Side-chain replacements in a minibinder against a rubrerythrin domain protein

Our target is a rubrerythrin diiron-binding domain-containing protein from Bacillota, taken here as this sequence: MSHVFSDLEGLRIAVEMERRGEAFYRRAAKISKSAETVALLESLAEDEQRHNAEFTRLYNEECERIENSKCDHAYDPETSAYLSAIAAEIIFPGGLMALRQTGFEDPEAVLLDAIASEKDSILFYTELAQRTHNDHARDVFNEITRQERNHMTWLMRRLDMLKNNPQ

We start from this 72-residue minibinder: MKIEDLSEEELQKFVDTLFEVFQKFLEKRKEEGKPIDSIAARIKLFNKGLDFFLENLDDDFEENLEEFLEEQ

Folding the sequences together gives this model.
């Protein structure tokens, strides 16, 4: 438990968000009856897996940096409280993707939840990119955020197709 | 205008605009001395903007979204 936020805590949360996202997409793909939707969800799961690996690498690099410098570059108390509140609203009480155990049988609901999850990641990573002291991490947050916006576009396309041609 | 009538690139532009407009709106509110400091309020506002986006996609989307957010 840490009420003090830092680049390390942000990366730890990012690793967990991507892990939960991958799990959500893989489970939704196993239940989906549409080959096109299965293909999309599996592709998204693979992207989430790659994002998790990248954030894990950054997290390990940050751990090493702190061990060498003996300084965890914690954000000021106001920034820490703000980022902690964002994380709590997105991740902990709702933990939306990780806590969902039912509802996978309704394809529209699944796609709406997926869009909400991508939105949560985008909002969080945007805040981290604006505040990180690590230039490399900032570049990764921005690139993954761009990919997450692509995910939203593909999900919105699929949702629209479903609404116009219910299956 | 409907999503089915848009290319992937056109739809991507609207998605990007959604996030850009939201960020600009938050900055504008901060500059006006009226920041939206509550995290719950920011998330709720974004979700309203997303619902608006899903229902009101047209050539004037950016302007209409800006106006919609001002009304919230």
């Amino acid at each position: 438990m840490s009420h003090v936020f830092s680049d390390l805590e942000g990366l730890r949360i990012a690793v967990e968000m991507e892990r939960r996202g991958e799990a959500f997409y893989r489970r939704a793909a196993k239940i989906s009856k549409s080959a096109e939707t299965v293909a999309l969800l599996e592709s998204l799961a693979e992207d989430e897996q790659r994002h998790n690996a990248e954030f894990t690498r950054l997290y390990n690099e940050e751990c090493e940096r702190i061990e060498n410098s003996k300084c965890d570059h914690a954000y000021d108390p106001e920034t820490s409280a703000y980022l902690s509140a964002i994380a709590a609203e997105i991740i902990f009480p709702g933990g939306l993707m990780a806590l969902r155990q039912t509802g996978f049988e309704d394809p529209e609901a699944v796609l709406l939840d997926a869009i909400a999850s991508e939105k949560d990641s985008i909002l969080f990573y945007t805040e981290l990119a604006q505040r990180t002291h690590n230039d490399h991490a900032r570049d990764v947050f921005n690139e993954i955020t761009r990919q997450e916006r692509n995910h939203m576009t593909w999900l919105m396309r699929r949702l629209d197709m479903l609404k116009n041609n219910p299956q | 205008m409907k999503i089915e009538d848009l290319s992937e690139e056109e739809l991507q532009k609207f998605v990007d605009t959604l996030f850009e407009v939201f960020q600009k709106f938050l900055e504008k509110r901060k500059e006006e001395g009226k920041p939206i400091d509550s995290i719950a309020a920011r998330i709720k506002l974004f979700n309203k903007g997303l619902d608006f986006f899903l229902e009101n996609l047209d050539d004037d989307f950016e302007e209409n979204l800006e106006e919609f957010l001002e009304e919230q």

Let's look at the site, which is mostly helical. One stretch of the target runs from K119 to R131, with L123 among charged and polar neighbours. Another runs from R149 to N164 and includes M152, W154 and M156. The target's Y82 and I86 also belong to the site. The binder meets this surface with two helices and its N-terminal loop.

Every structure and every effect on binding here is computed, with nothing measured. Each trial makes a replacement in the best design so far, which I'll call the incumbent, and is judged against it.

Trial 1. Binding after I39L is predicted to be stronger. In the binder's second helix, isoleucine 39 rests against the target's A85, I86 and E89, and leucine keeps I86 and E89 while leaving A85. The two side chains are the same size and branch at different points, so the gain may come from shape, or from leucine's greater comfort in a helix. We carry I39L forward.

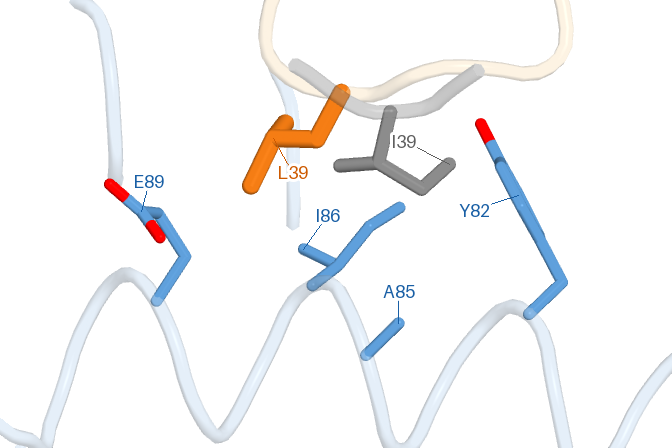
I39L beside target Y82, A85, I86 and E89, with the old side chain gray, the new one orange and target residues blue. These views use one predicted model apiece and draw its polar contacts as dashes; some don't hold up in repeat predictions, and the text doesn't count them.

Trial 2. The modelled interface after F22Q is much less stable. Phenylalanine 22, in the binder's first helix, lies against the target's L123, whereas glutamine finds no lasting partner. A polar amide is presumably a poor substitute for an aromatic ring when the surface to be covered is a leucine. We keep F22.

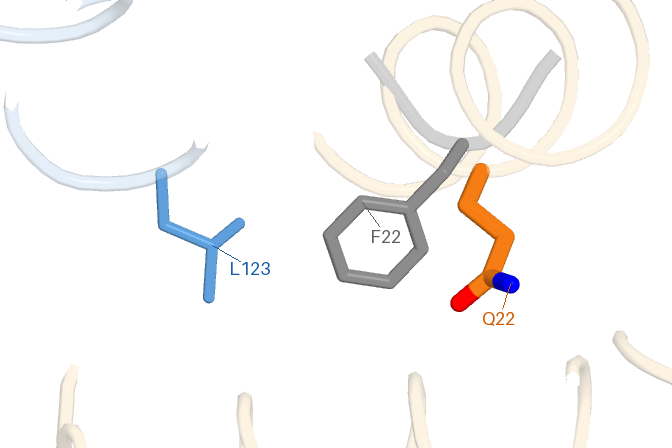
F22Q beside target L123.

Trial 3. The E8R variant is expected to be a far worse binder than the incumbent. Glutamate 8, at the start of the binder's first helix, leans on the target's W154 and hydrogen-bonds to it. With arginine, the binder cannot be placed reliably, so we have no new contacts to read. One possibility is that a positive charge is unwelcome so near the target's R157.

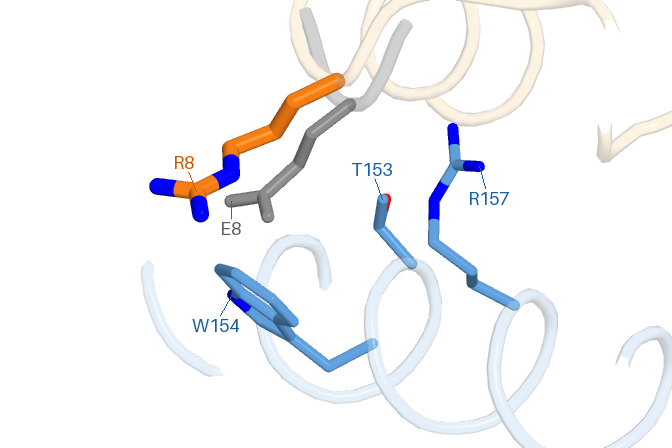
E8R with target T153, W154 and R157.

Trial 4. Predicted binding after L50Y is stronger. From the binder's second helix, leucine 50 reaches the target's M152, while tyrosine reaches both M152 and M156. Aromatic rings sit well against the flexible, sulfur-bearing side chain of methionine, and covering more of this patch is the likely benefit. The incumbent becomes I39L+L50Y.

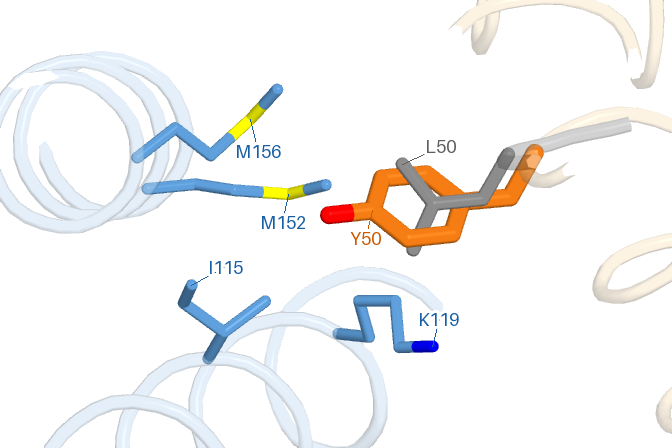
L50Y among target I115, K119, M152 and M156.

Trial 5. After L11Y, the interface is predicted to be far less stable. Leucine 11, in the binder's first helix, nestles among the target's T153, M156 and R157. The tyrosine variant yields no trustworthy arrangement of the two proteins. I'd infer that the space is too tight for a long, rigid ring, although this trial alone cannot separate the ring from its hydroxyl.

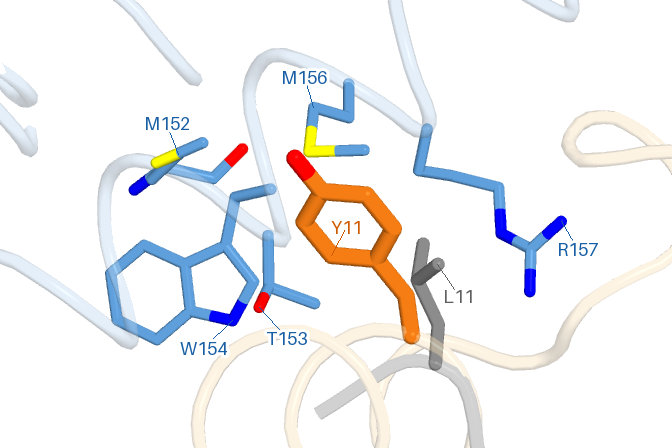
L11Y, with the variant laid onto the earlier design's pose, beside target M152, T153, W154, M156 and R157.

Trial 6. The I3D variant is computed to be about as good a binder as the incumbent. In the binder's N-terminal loop, isoleucine 3 touches the target's D160 and has a backbone hydrogen bond with R157. Aspartate holds neither, and the binder's E4 also lets go of target D160 and N164. Meanwhile, binder V15 picks up target R149 and M152, and binder L39 picks up target Y82, which may offset those losses. The incumbent stays.

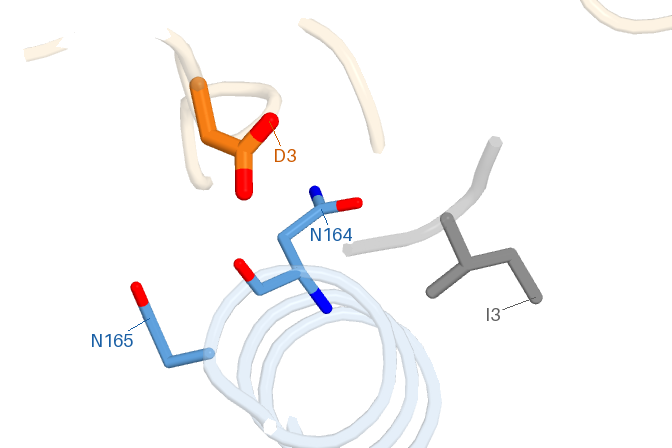
I3D, with the old binder laid onto the new pose, near target N164 and N165.

Trial 7. Binding after Y50N is predicted to be weaker. Where the binder's tyrosine covers the target's M152 and M156, the short, polar asparagine only grazes K119 and M152. Other contacts shift as well: binder V15 gains target M152, for example, and binder E4 loses its backbone hydrogen bond with target D160. Together with trial 4, this suggests that position 50 benefits from a side chain broad enough to span the methionines.

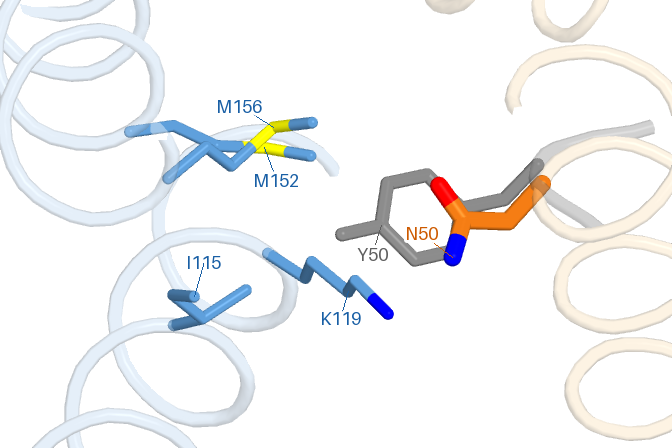
Y50N among target I115, K119, M152 and M156.

Trial 8. The modelled interface after D37N is plausibly as stable as before. Residue 37 sits in the loop leading into the binder's second helix, and aspartate and asparagine alike just brush the target's Y82. Removing the charge seems to matter little at such a peripheral spot, and we stay with D37.

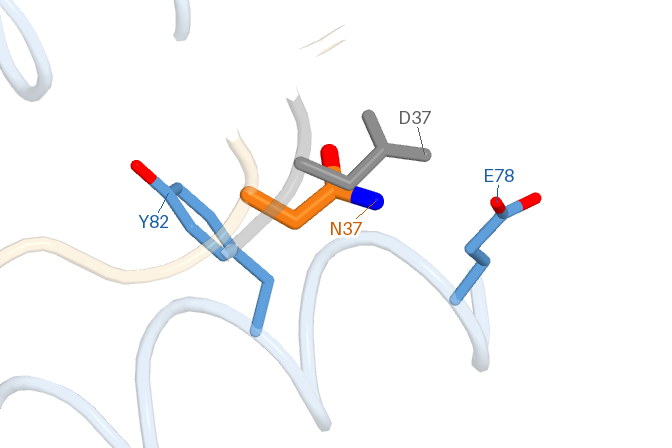
D37N near target E78 and Y82.

Trial 9. The Q23K variant is a far worse binder than the incumbent in the prediction. Glutamine 23, in the binder's first helix, lies against the target's T126 and hydrogen-bonds to Q130. Lysine retains only a glancing contact with Q130. An amide can both donate and accept hydrogen bonds, while lysine can only donate and is costlier to pull out of water, which may explain the loss.

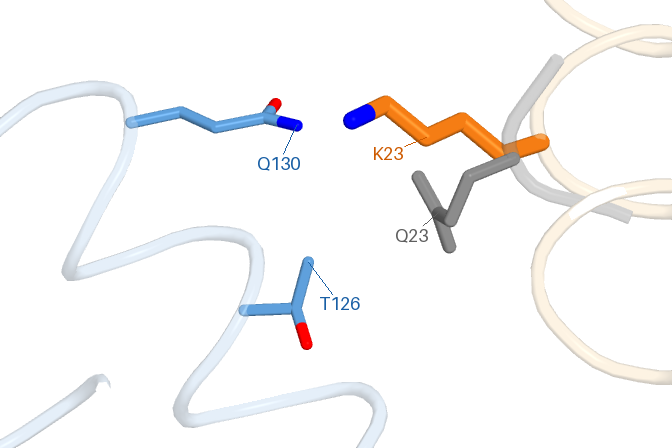
Q23K beside target T126 and Q130.

Trial 10. Computed binding after R42F is weaker. Arginine 42, in the binder's second helix, hydrogen-bonds to the target's Y82 and forms a salt bridge with E127, though it also sits near the positive R131. Phenylalanine trades all that for nonpolar contact with target I86 and L123, and binder Q12 loses its hydrogen bond to target N150. Apparently the new packing does not repay the lost polar interactions.

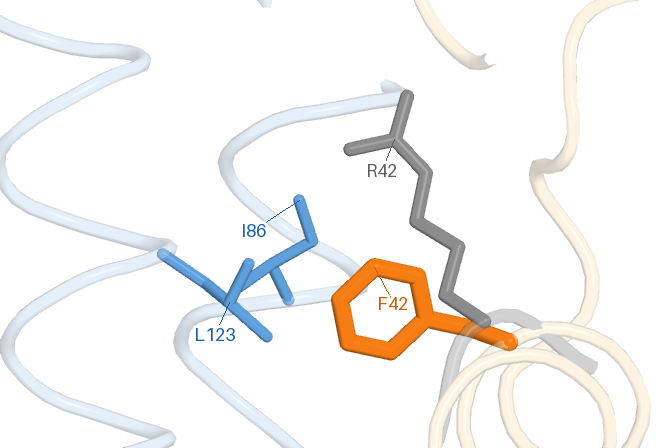
R42F, with the old binder laid onto the new pose, beside target I86 and L123.

Trial 11. After E4R, the predicted interface is about as stable as before. Glutamate 4, in the binder's N-terminal loop, hydrogen-bonds to the target's N164 and has a backbone hydrogen bond with D160, despite their like charges. Arginine keeps the bond to N164 and rests against that residue, shedding both the repulsion and the backbone bond at D160. These changes may simply cancel, and E4 stays.

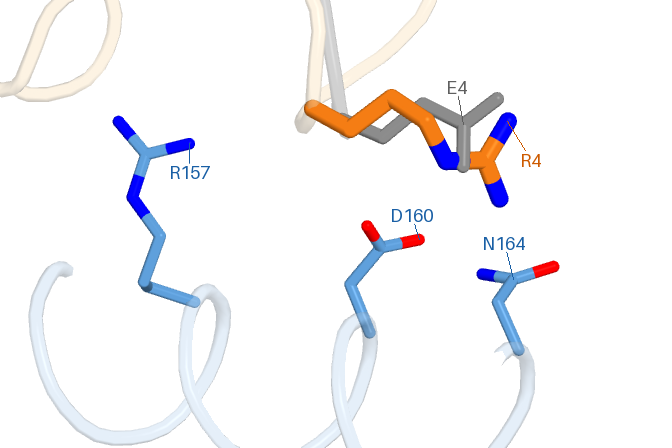
E4R with target R157, D160 and N164.

Trial 12. The V15I variant is expected to bind less well than the incumbent. Valine 15, in the binder's first helix, touches the target's T153 and M156, and isoleucine adds M152. Binder D16 and F19 also gain contacts, but binder Q12 loses its hydrogen bond to target N150. The contacts don't clearly explain the decline, though the extra methyl group may nudge the helix. Notice that touching more of the target need not mean fitting it better.

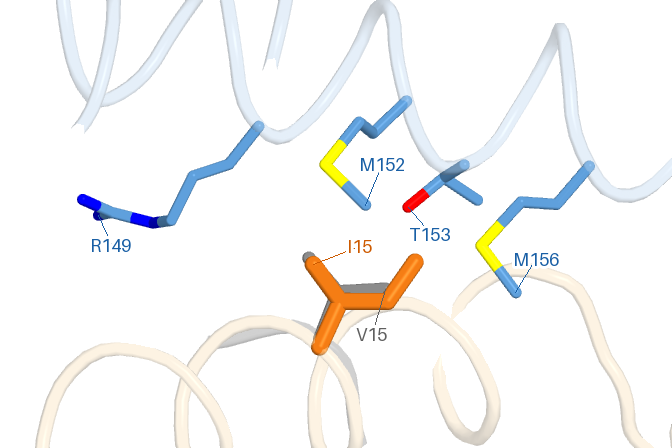
V15I among target R149, M152, T153 and M156.

Trial 13. Binding after I3F is modelled as weaker. Like isoleucine, phenylalanine in this binder loop touches the target's D160. It also reaches M156, but the backbone hydrogen bond with R157 disappears. Aspartate loses that same bond at no apparent cost, so the bond alone is an unlikely explanation. Perhaps accommodating the bulky ring strains the loop.

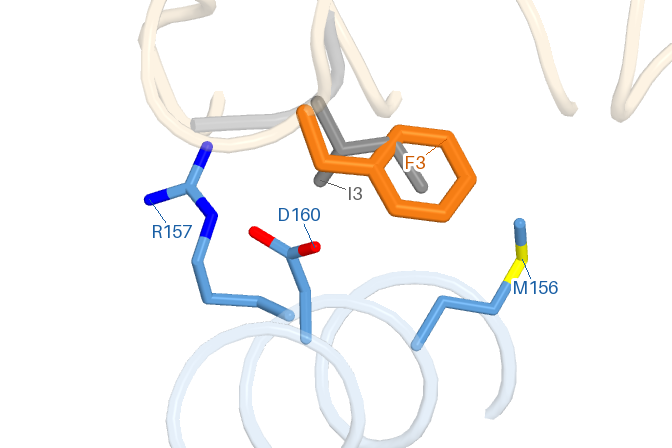
I3F beside target M156, R157 and D160.

Trial 14. The computed interface after E4F is much less stable. Phenylalanine preserves glutamate's backbone hydrogen bond with the target's D160 and lies against D160 and N164, but the hydrogen bond to N164 is gone. Since glutamate and arginine both serve here, this loop position may prefer a polar side chain. The contacts leave the size of the drop unexplained, given that E4 disengages harmlessly in trial 6.

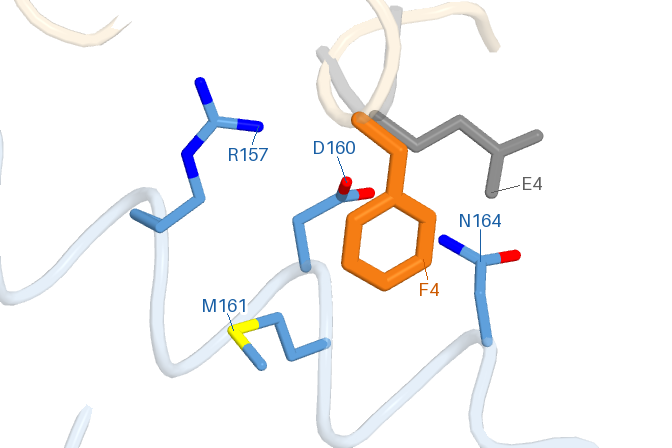
E4F with target R157, D160, M161 and N164.

Trial 15. The L11F variant is predicted to be a much poorer binder than the incumbent. Leucine's seat among the target's T153, M156 and R157 again gives way to an uncertain placement of the whole binder. Phenylalanine has no hydroxyl, so the trouble it shares with tyrosine is probably the size and flat shape of the ring.

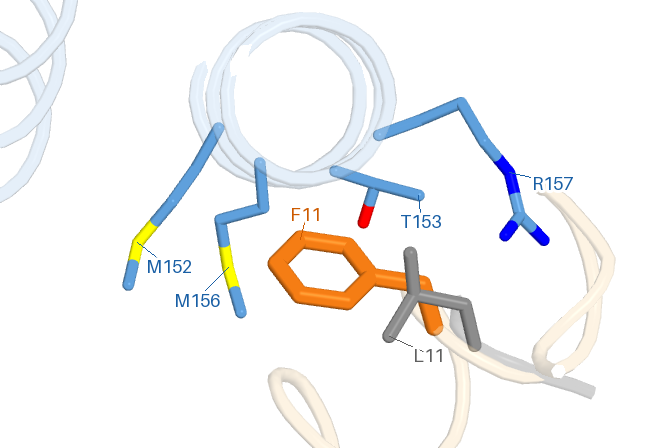
L11F, with the variant laid onto the earlier design's pose, beside target M152, T153, M156 and R157.

Trial 16. Predicted binding after R42K is stronger. Lysine keeps arginine's hydrogen bond to the target's Y82 and its salt bridge with E127, and now also lies snugly against E127, with R131 still close. Elsewhere, binder F19 gains target L123, while binder Q12 and V15 lose their respective links to target N150 and T153. Set beside R42F, this suggests that the positive charge matters and that the slimmer lysine delivers it better. We carry R42K forward.

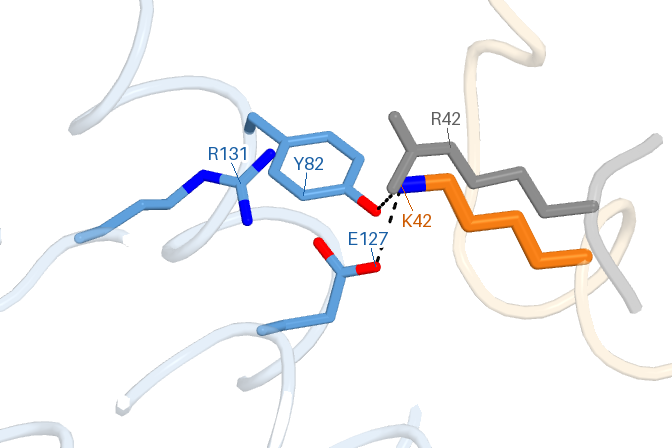
R42K with target Y82, E127 and R131.

Trial 17. The modelled interface after E8F is plausibly as stable as before. Phenylalanine gives up glutamate's hydrogen bond to the target's W154 but lies against both W154 and T153, and binder Q12 regains its bond to target N150. So position 8 appears not to need a negative charge, which points to arginine itself as the problem in trial 3. The incumbent keeps E8.

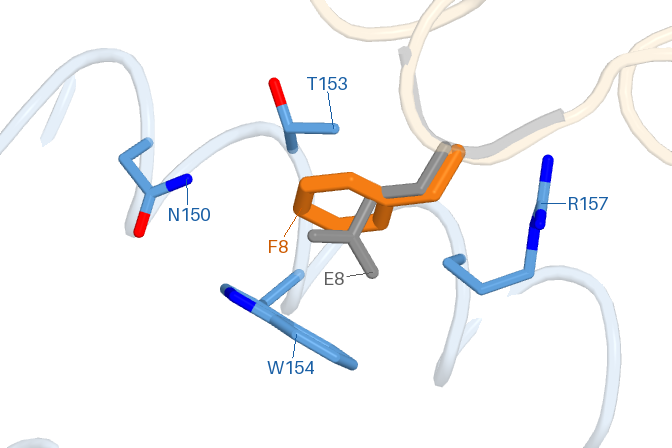
E8F among target N150, T153, W154 and R157.

The best design overall is I39L+R42K+L50Y. It is predicted to bind far better than the start, and its interface is modelled with confidence.

Here is its sequence: MKIEDLSEEELQKFVDTLFEVFQKFLEKRKEEGKPIDSLAAKIKLFNKGYDFFLENLDDDFEENLEEFLEEQ

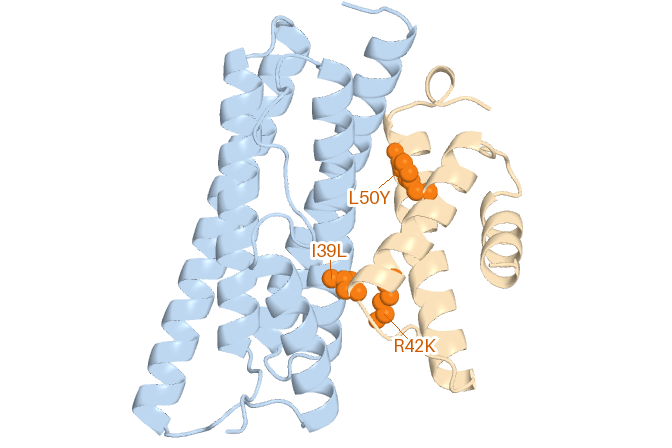
The final complex, with the target pale blue, the binder pale orange and the side chains of I39L+R42K+L50Y as orange spheres.

So what does this target want from a binder? The predictions favor a closely fitted hydrophobic centre. Around the target's M152, T153 and M156, that means leucine at binder position 11, valine over isoleucine at 15, and tyrosine at 50. The target's L123 is best met by keeping the binder's F22, which shares it with F19, I43 and F46, though those positions go untested. At binder position 39, leucine is preferred to isoleucine, and it ends up against target I86 and F124.

Around that centre, the predictions favor matched polar partners: glutamine at binder position 23 for target Q130, and a positive charge at 42, preferably lysine, for target E127 and Y82. The binder has more freedom at its edges, accepting isoleucine or aspartate at 3, glutamate or arginine at 4, glutamate or phenylalanine at 8, and aspartate or asparagine at 37.

As for what to avoid in the binder, the largest predicted penalties come from aromatic rings at 11, phenylalanine at 4, arginine at 8, glutamine at 22 and lysine at 23. Smaller but clear ones come from phenylalanine at 3 or 42, isoleucine at 15 and asparagine at 50.